Engineer: The target is Dyn3, the cytoplasmic dynein intermediate light chain of Saccharomyces cerevisiae. The site is a patch of helices and loops, and the binder is a nanobody, numbered sequentially rather than by an antibody scheme.

The target sequence: MDNCNAWDKLLSQNESTINSTETATITAIIYSPSSKTLHQFINICFPEGSNSILDTTLINYATIGWTNDLKENYSVDVYTLIRNTDDALDLLKPFLQEHSSKVRWLILLDWTLNDQKLWLNELSYAFNKIKQLNDDNEFSVWCLNSGEILNLQRHTTVWQSVHIDFILQTLRSFCYFNDSSLFYICEDHTEEKREEAQRLKYQELLKHFCEDRDMKDHIEMVKRSEILIPKGCDSIGLIKTVDERFEPTEVKEQHFLARYMDFIPTIDKIREDRKTTSGIDLDKLYPLEVFKVNIQEELGKMFAKYRENSRI

The starting nanobody: QVQLQESGGGLVQPGGSLRLSCAASGFTFRSNNMYWVRQAPEKGLEWVSTITSSGGHTYYKESVKGRFTVSRDNAKNTLYLQMNSLKPEDAAQYYCATRGEHHDGDQFEYRGQGTQVTVSS

Computed backbone of the complex, before any changes:
């Protein structure tokens, strides 16, 4: 008698989860470099959270409901975390250990913070740490204020197209090998109708990401400030269409991080600006040996590193 | 100065084929990625295809993939677009494009005068 009741309860829970009148639960974690970046993301992409996620604290929590275009109701448990130190993700450990469900990660970057030199290291640390803390993850990287790309190029000769392209190819390669989506958030404030349409697009993209829905209608790989690449939509060949000298498989290697950090300009170089437009040495960035990559040898390196649970 | 001149447009029936050409001068053609873009009446500029400087990698708008083939001849400084199975929605002014040798924010900054493709039954 008790066994029949237990089975009936399980079947009822499964059927009520299918019903469109019941609320399904999503867990999302927004990992932001700053409170300002977090609030911008919420205002643009997640307006349902604008009244609930008001803070200056390192960690916050809110439950937010939405209804999608299919009339399905969702309850989203949103955690926000501001990264100040390498240990910031450990603050989530008690919450993650109590849940075995899928966690949707929204890892924010911000073009206005002049920290692009640190992005690859921060992403590598975050992805590796998250995989240690939780088993079932869905990753996305959201680059806010990508309109700043134009300002960086206009302001100085230090930032050039080769830097912008190199960062893009690095981020695309990192996301490709880590099964992550990559989204640039760019607002055009010159026309109110276009700005509103962009926001609606980003809001729909966020809901599809959280709901595990198909996002292939939202691909943009050509406009450099408006990149939208859902998980599974990129490839090594597509990444190389930006600059074919770039080798995506090298992004996983430890020595690439140092080369990445050395190449990317810093605020100190901009502040001390010396008009160094001729200072880019493409032979050092793209050594001749990069174009002679042996595929079989690289596959062997990848398999060896896979067993070591290596960084990317 | 960057100079691009498109040719090969014309009137075709649905399902027909055309081959566009783009003669390039005033920059190091073999060192630059090249693009095809198009513009229909009262519409914005629409990207069609990308080909890398060596020709080793190509990328297509989804609606033309499998029907259009981009290629280049670096010895002749010429870009090509082979268009097969043409549809009415392909009718547009077609431009070849490049960023040029000095940087800016837009890979389509330099374009020619364009060549008209018209598809009618």
């Amino acid at each position: 008698m008790d066994n029949c009741n237990a089975w009936d309860k399980l079947l009822s829970q499964n059927e009520s989860t299918i019903n469109s009148t019941e609320t399904a639960t999503i867990t999302a974690i927004i990992y932001s470099p700053s409170s300002k970046t977090l609030h911008q993301f919420i205002n643009i992409c997640f307006p349902e959270g604008s009244n609930s996620i008001l803070d200056t604290t390192l960690i916050n929590y809110a439950t937010i409901g939405w209804t999608n275009d299919l009339k399905e109701n969702y309850s989203v448990d949103v955690y926000t975390l501001i990264r100040n130190t390498d240990d910031a993700l450990d603050l989530l450990k008690p919450f993650l250990q109590e849940h075995s469900s899928k966690v949707r990660w929204l890892i924010l970057l911000d073009w206005t913070l002049n920290d692009q030199k640190l992005w690859l290291n921060e992403l590598s640390y975050a992805f590796n740490k998250i995989k240690q803390l939780n088993d079932d993850n869905e990753f996305s990287v959201w680059c806010l204020n990508s309109g700043e790309i134009l300002n960086l190029q206009r302001h100085t000769t230090v930032w050039q197209s080769v830097h912008i392209d190199f960062i893009l190819q690095t981020l695309r390669s990192f996301c490709y090998f880590n099964d992550s989506s990559l989204f640039y958030i760019c607002e055009d404030h010159t026309e109110e109708k276009r700005e509103e349409a962009q926001r609606l697009k980003y809001q729909e993209l966020l809901k599809h990401f959280c709901e595990d829905r198909d996002m292939k209608d939202h691909i943009e790989m050509v406009k450099r400030s408006e990149i939208l690449i859902p998980k599974g939509c990129d490839s090594i060949g597509l990444i190389k269409t930006v600059d074919e000298r770039f080798e995506p498989t090298e992004v996983k290697e430890q020595h690439f991080l140092a080369r990445y950090m050395d190449f990317i300009p810093t605020i100190d170089k901009i502040r001390e600006d010396r008009k160094t437009t001729s200072g880019i040495d493409l032979d050092k960035l793209y050594p001749l040996e990069v174009f002679k990559v042996n595929i079989q040898e690289e596959l062997g390196k990848m398999f060896a590193k896979y067993r070591e649970n290596s960084r990317i | 100065q960057v100079q691009l001149q498109e040719s090969g447009g014309g009137l075709v029936q649905p399902g027909g084929s055309l081959r566009l050409s783009c003669a390039a001068s005033g920059f190091t053609f073999r060192s630059n990625n090249m693009y095809w873009v198009r513009q229909a009446p009262e519409k914005g500029l629409e990207w069609v295809s990308t080909i890398t400087s060596s020709g080793g990698h190509t990328y297509y708008k989804e609606s033309v993939k499998g029907r259009f083939t981009v290629s280049r001849d670096n010895a002749k400084n010429t870009l090509y677009l082979q268009m097969n199975s043409l549809k009415p929605e392909d009718a547009a002014q077609y431009y070849c494009a490049t960023r040029g040798e000095h940087h800016d924010g837009d890979q389509f900054e330099y374009r020619g005068q364009g060549t008209q493709v018209t598809v009618s039954s």

Analyst: Every structure and binding effect we discuss is a computed prediction, with no laboratory measurement behind it.

Engineer: The first step is N33K/D104N. Binder Asn33, in CDR1, hydrogen-bonds to the backbone of target Thr241 and Val242, while Asp104, in CDR3, grazes target Gln153 and Arg224. Is the pair likely to strengthen binding?

Analyst: No, it probably weakens it greatly, so the start remains the working design. The variant has no reliable predicted placement. Lysine may be unable to reproduce the asparagine's hydrogen bonds, though neither substitution is tested alone.

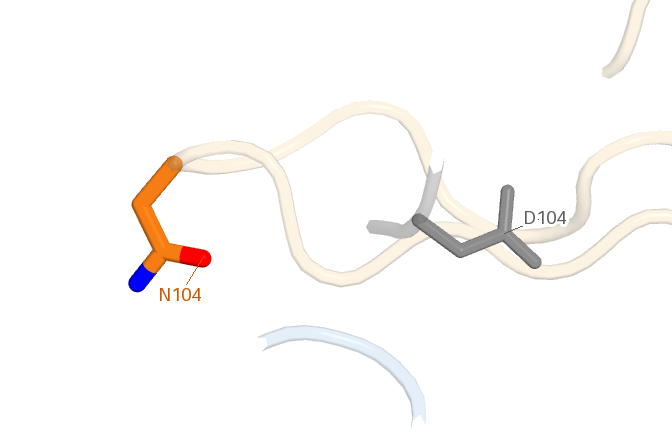
Close-up of D104N with the old binder laid onto the new pose; throughout the close-ups, old side chains are gray, new ones orange and any target residues blue. Throughout, dashed lines are the polar contacts of just the one model drawn; the text goes by what most predictions agree on, which may be fewer bonds.

Engineer: Next is E101N/D104T, in CDR3. Binder Glu101 has no steady contact, and Asp104 only brushes target Gln153 and Arg224. What is the predicted consequence?

Analyst: Improvement, though slight, and this becomes the working design. Binder Asn101 makes backbone hydrogen bonds with target Ser161, the Thr104 backbone bonds to target Gln153, and binder Asp106 now rests against target Lys223. Since the new bonds use the backbone, removing two negative charges may simply help the loop settle.

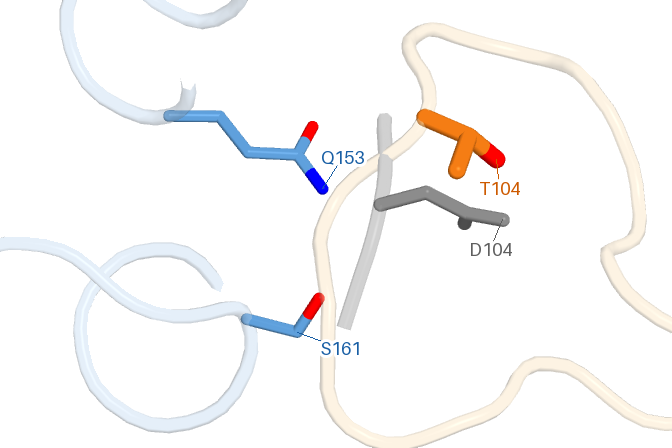
Close-up of D104T with target Gln153 and Ser161.

Engineer: Consider T52R/N101L/T104H. Binder Thr52, in CDR2, lies against target Thr241 and Glu244 and hydrogen-bonds to the latter. Asn101 and Thr104 make the bonds you just described. Harmful or helpful?

Analyst: Harmful, and severely so in the prediction, so we keep the working design. No dependable pose emerges. Arginine might be too bulky at 52 despite the nearby negative charge, but either CDR3 substitution could also be responsible.

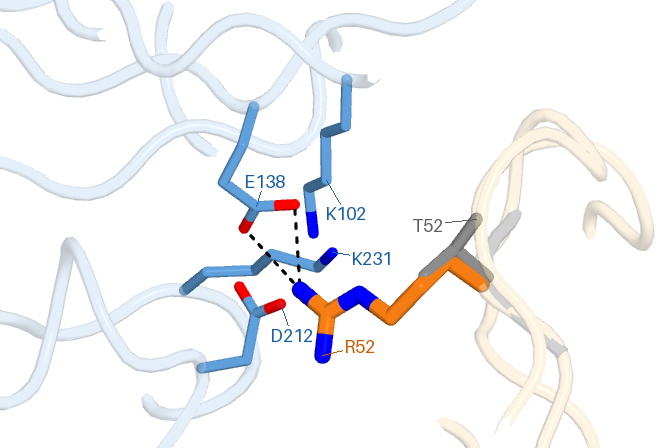
Close-up of T52R, the old binder laid onto the new pose, with target Lys102, Glu138, Asp212 and Lys231.

Engineer: Take N33Q/H57S/H102D. Binder Asn33 bonds to the target backbone, His57 in CDR2 leans on target Gly237 and Lys240, and His102 in CDR3 skims target Gln153 and Ser161. Is stronger binding likely?

Analyst: No, much weaker binding is predicted, and the working design stands. The pose is too uncertain to assign contacts. Glutamine keeps the amide but adds a carbon, which could misalign its hydrogen bonds, although the other substitutions may contribute.

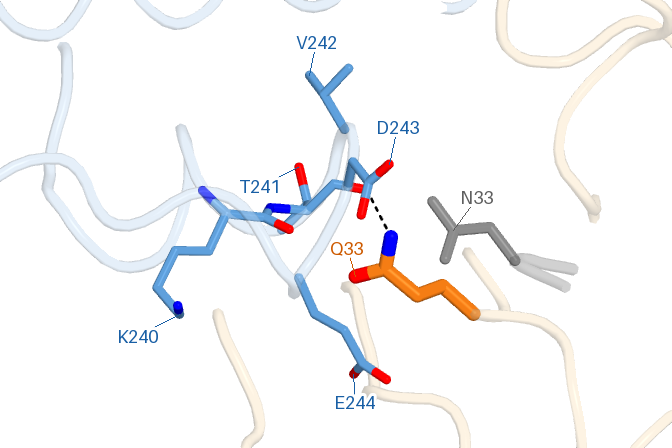
Close-up of N33Q with target Lys240, Thr241, Val242, Asp243 and Glu244.

Engineer: In T52A/S53H, both original CDR2 residues hydrogen-bond to target Glu244, and Thr52 also sits against it and target Thr241. A verdict on the predicted effect?

Analyst: None, more or less, so the pair is not kept. Both new residues touch target Glu244 without bonding to it. Binder His57 picks up packing and a hydrogen bond there, and Thr104 adds a bond to target Gln153, which may offset the losses.

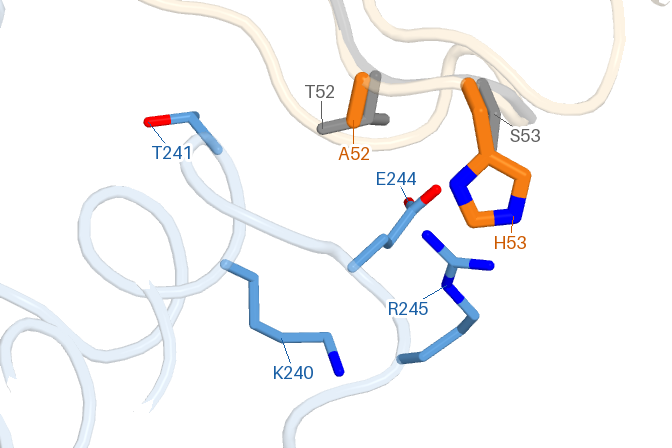
Close-up of T52A/S53H with target Lys240, Thr241, Glu244 and Arg245.

Engineer: Now T58E. Binder Thr58, in CDR2, has only a glancing contact with target Thr241. Is that harmful or helpful?

Analyst: Harmful, apparently, with a large predicted loss, and we leave it behind. The nanobody has no trustworthy placement. Such a faint original contact doesn't explain the result.

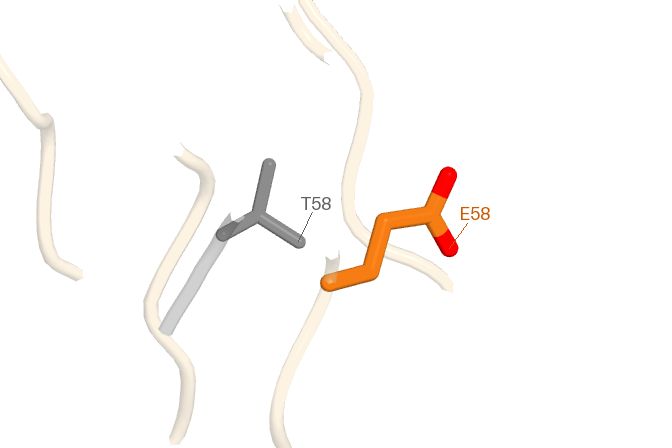
Close-up of the binder substitution T58E.

Engineer: T58N replaces the same threonine at the edge of target Thr241. Is it likely to strengthen binding?

Analyst: No, the prediction is again far weaker, without a clear pose, so Thr58 stays. Asparagine is neutral, so charge alone cannot cover both results. Threonine's branched side chain may help hold CDR2 in shape.

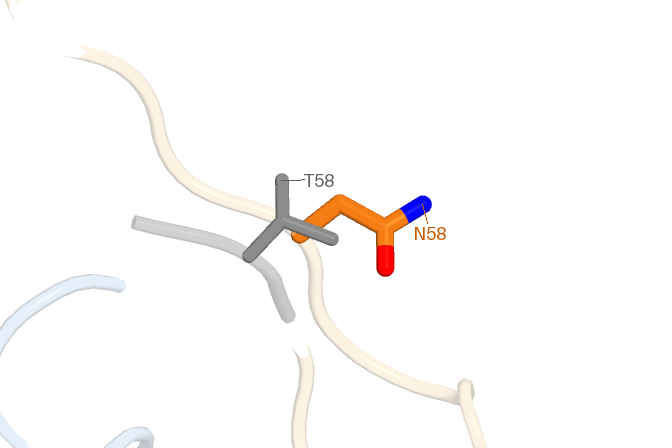
Close-up of the binder substitution T58N.

Engineer: Then comes T52S/H102R/Q107E. Binder Thr52 touches target Thr241 and bonds to Glu244, His102 grazes target Gln153 and Ser161, and Gln107, in CDR3, has no stable partner in the working design. The predicted consequence?

Analyst: Improvement, and all three enter the working design. Binder Ser52 keeps the bond to target Glu244, while Arg102 makes no consistent contact. Glu107 lies against target Lys223 and Arg224, forming a salt bridge with that arginine and a hydrogen bond to its backbone. Placing an acid beside two basic residues plausibly helps, but its share isn't isolated.

Elsewhere, binder His57 meets target Thr241, Phe108 meets target Val222, and Arg99 trades its bond to the Val222 backbone for a salt bridge with target Asp165. Binder Asn101 loses its backbone-to-backbone bond with target Ser161, and Asp106 leaves target Lys223.

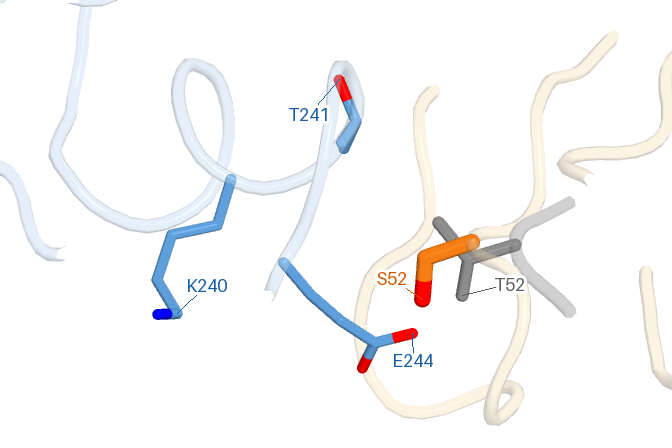
Close-up of T52S with target Lys240, Thr241 and Glu244.

Engineer: N33H changes only the binder asparagine that bonds to the backbone of target Thr241 and Val242. Harmful or helpful?

Analyst: Harmful, by a wide predicted margin, so Asn33 stays. No convincing pose forms. All the variants carrying lysine, glutamine or histidine here fare badly, suggesting that this stretch of target backbone needs an amide with just asparagine's reach.

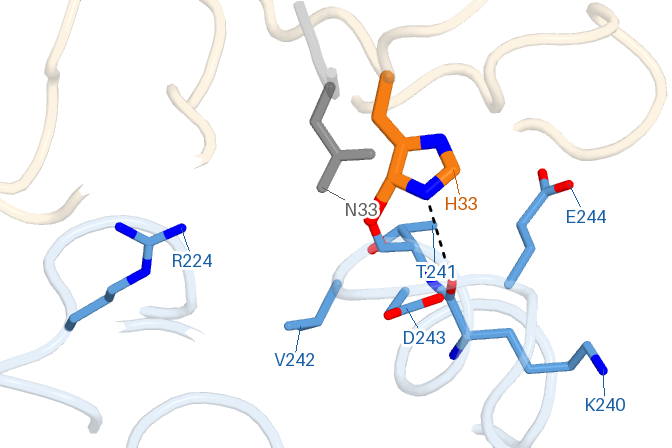
Close-up of N33H with target Arg224 and Lys240 through Glu244.

Engineer: Next is S52T/S54G/R102H. Binder Ser52 and Ser54 both hydrogen-bond to target Glu244, Ser54 through its backbone too, while Arg102 lacks a steady partner. Is this likely to strengthen binding?

Analyst: No, it is expected to weaken it sharply, and the working design is unchanged. The new contacts can't be read reliably. Thr52 and His102 are tolerated in earlier designs, so suspicion falls on Gly54, which removes a hydroxyl and may loosen the loop.

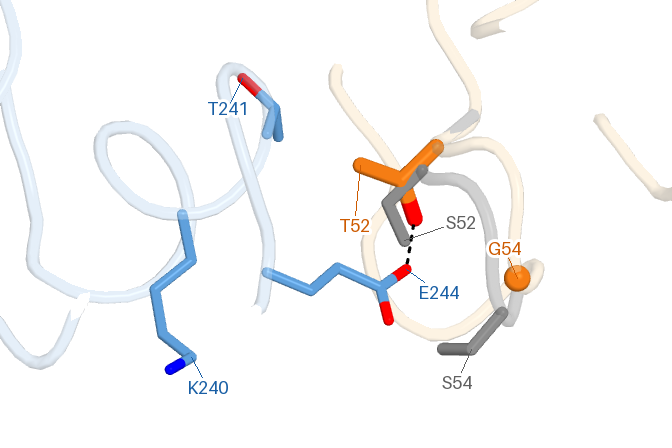
Close-up of S52T/S54G with target Lys240, Thr241 and Glu244.

Engineer: Consider H103Y. Binder His103, in CDR3, hydrogen-bonds through its backbone to target Gln153 and Ser161. How would you sum up the prediction?

Analyst: Improvement, a large one, and Tyr103 joins the working design. It keeps those bonds and packs against target Ile149, Leu150 and Arg224. The larger ring probably covers a hydrophobic helix surface that histidine leaves unused.

Binder Asn101 also regains its lost bond with target Ser161. Arg99 gives up target Asp165, bonding again to the Val222 backbone and resting on Arg224, while binder His57 loses touch with target Gly237.

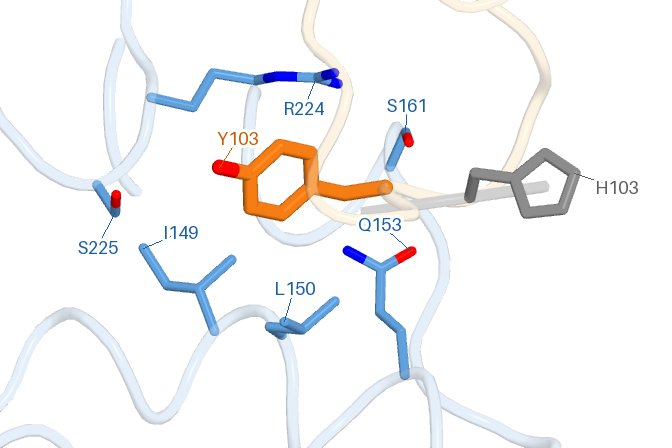
Close-up of H103Y with target Ile149, Leu150, Gln153, Ser161, Arg224 and Ser225.

Engineer: S53Y replaces a CDR2 serine that hydrogen-bonds to target Glu244. Harmful or helpful?

Analyst: Neither, apparently: predicted binding is about level, so Ser53 stays. The tyrosine lies against target Glu244 and Arg245. Binder His57 shifts from target Thr241 to Gly237 and Glu244, hydrogen-bonding to the glutamate. As with T52A/S53H, it may be covering for the missing hydroxyl.

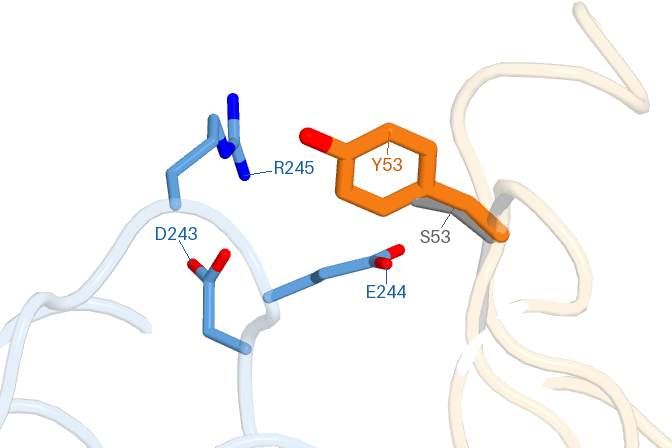
Close-up of S53Y with target Asp243, Glu244 and Arg245.

Engineer: Take H57S/T58Y/R102Y. Binder His57 rests on target Lys240 and Thr241, and Thr58 brushes target Leu238 and Thr241. In the current working design, Arg102 touches target Gln153, bonds to the backbone of Gln153, Thr156 and Trp159, and uses its own backbone to bond to target Ser161. Is stronger binding likely?

Analyst: No, the prediction is weaker, so none is kept. Binder Ser57 and Tyr58 retain their predecessors' contacts. Tyr102 lies against target Gln153 and Gln160 and keeps the Ser161 bond, but loses arginine's bonds to the target backbone. That may explain the drop, though 57 and 58 could matter too. Binder Val2 and Phe27 also reach target Ile312, and the binder's Ser31 backbone bonds to target Asn309, seemingly without making up the difference.

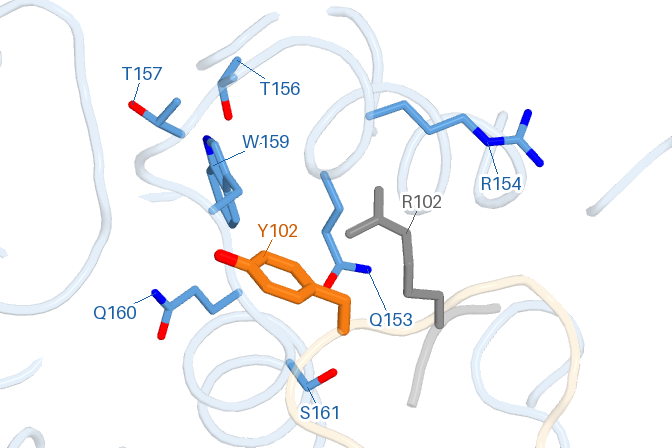
Close-up of R102Y with target Gln153, Thr156, Trp159, Gln160 and Ser161 among the residues drawn.

Engineer: Now H57K/R102N/Y103E. Binder His57 and Arg102 have those same contacts, and Tyr103 covers target Ile149, Leu150 and Arg224. A verdict on the predicted consequence?

Analyst: Decline, a steep one, and the working design holds. There is no credible pose to inspect. Glutamate would suit that hydrophobic surface poorly and asparagine lacks arginine's reach, but the three effects can't be separated.

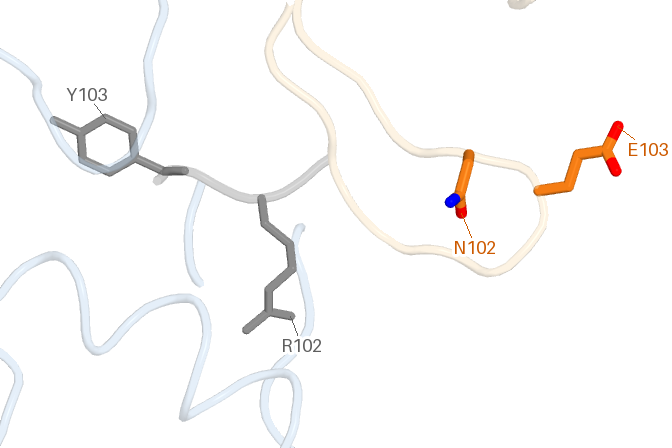
Close-up of R102N/Y103E, with the old binder laid onto the new pose.

Engineer: Which design comes out best overall?

Analyst: The one carrying T52S/E101N/H102R/H103Y/D104T/Q107E. It is predicted to bind far better than the start, with a confidently modelled interface.

Its sequence: QVQLQESGGGLVQPGGSLRLSCAASGFTFRSNNMYWVRQAPEKGLEWVSTISSSGGHTYYKESVKGRFTVSRDNAKNTLYLQMNSLKPEDAAQYYCATRGNRYTGDEFEYRGQGTQVTVSS

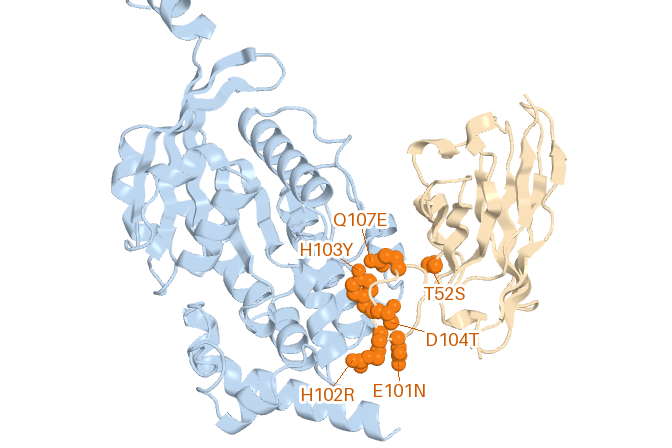
The whole final complex, with the target pale blue, the binder pale orange and side chains that differ from the start as orange spheres.

Engineer: So what does this target want from a binder?

Analyst: In CDR3, the predictions most clearly favor tyrosine at 103, against target Ile149 and Leu150. They also favor an acid at 107 beside target Lys223 and Arg224, and arginine at 102 reaching the target backbone, though that evidence comes from combined substitutions. In the other loops they favor Asn33 for the backbone of target Thr241 and Val242, and small hydroxyl side chains around target Glu244, with binder position 53 tolerating rings. Binder Trp47, Tyr59 and Phe108 supply aromatic packing around target Val222, but are never varied.

The predictions argue against replacing binder Asn33, and against changing Thr58 despite its faint contact. Less certainly, they disfavor arginine at 52, glycine at 54 and an acid at 103.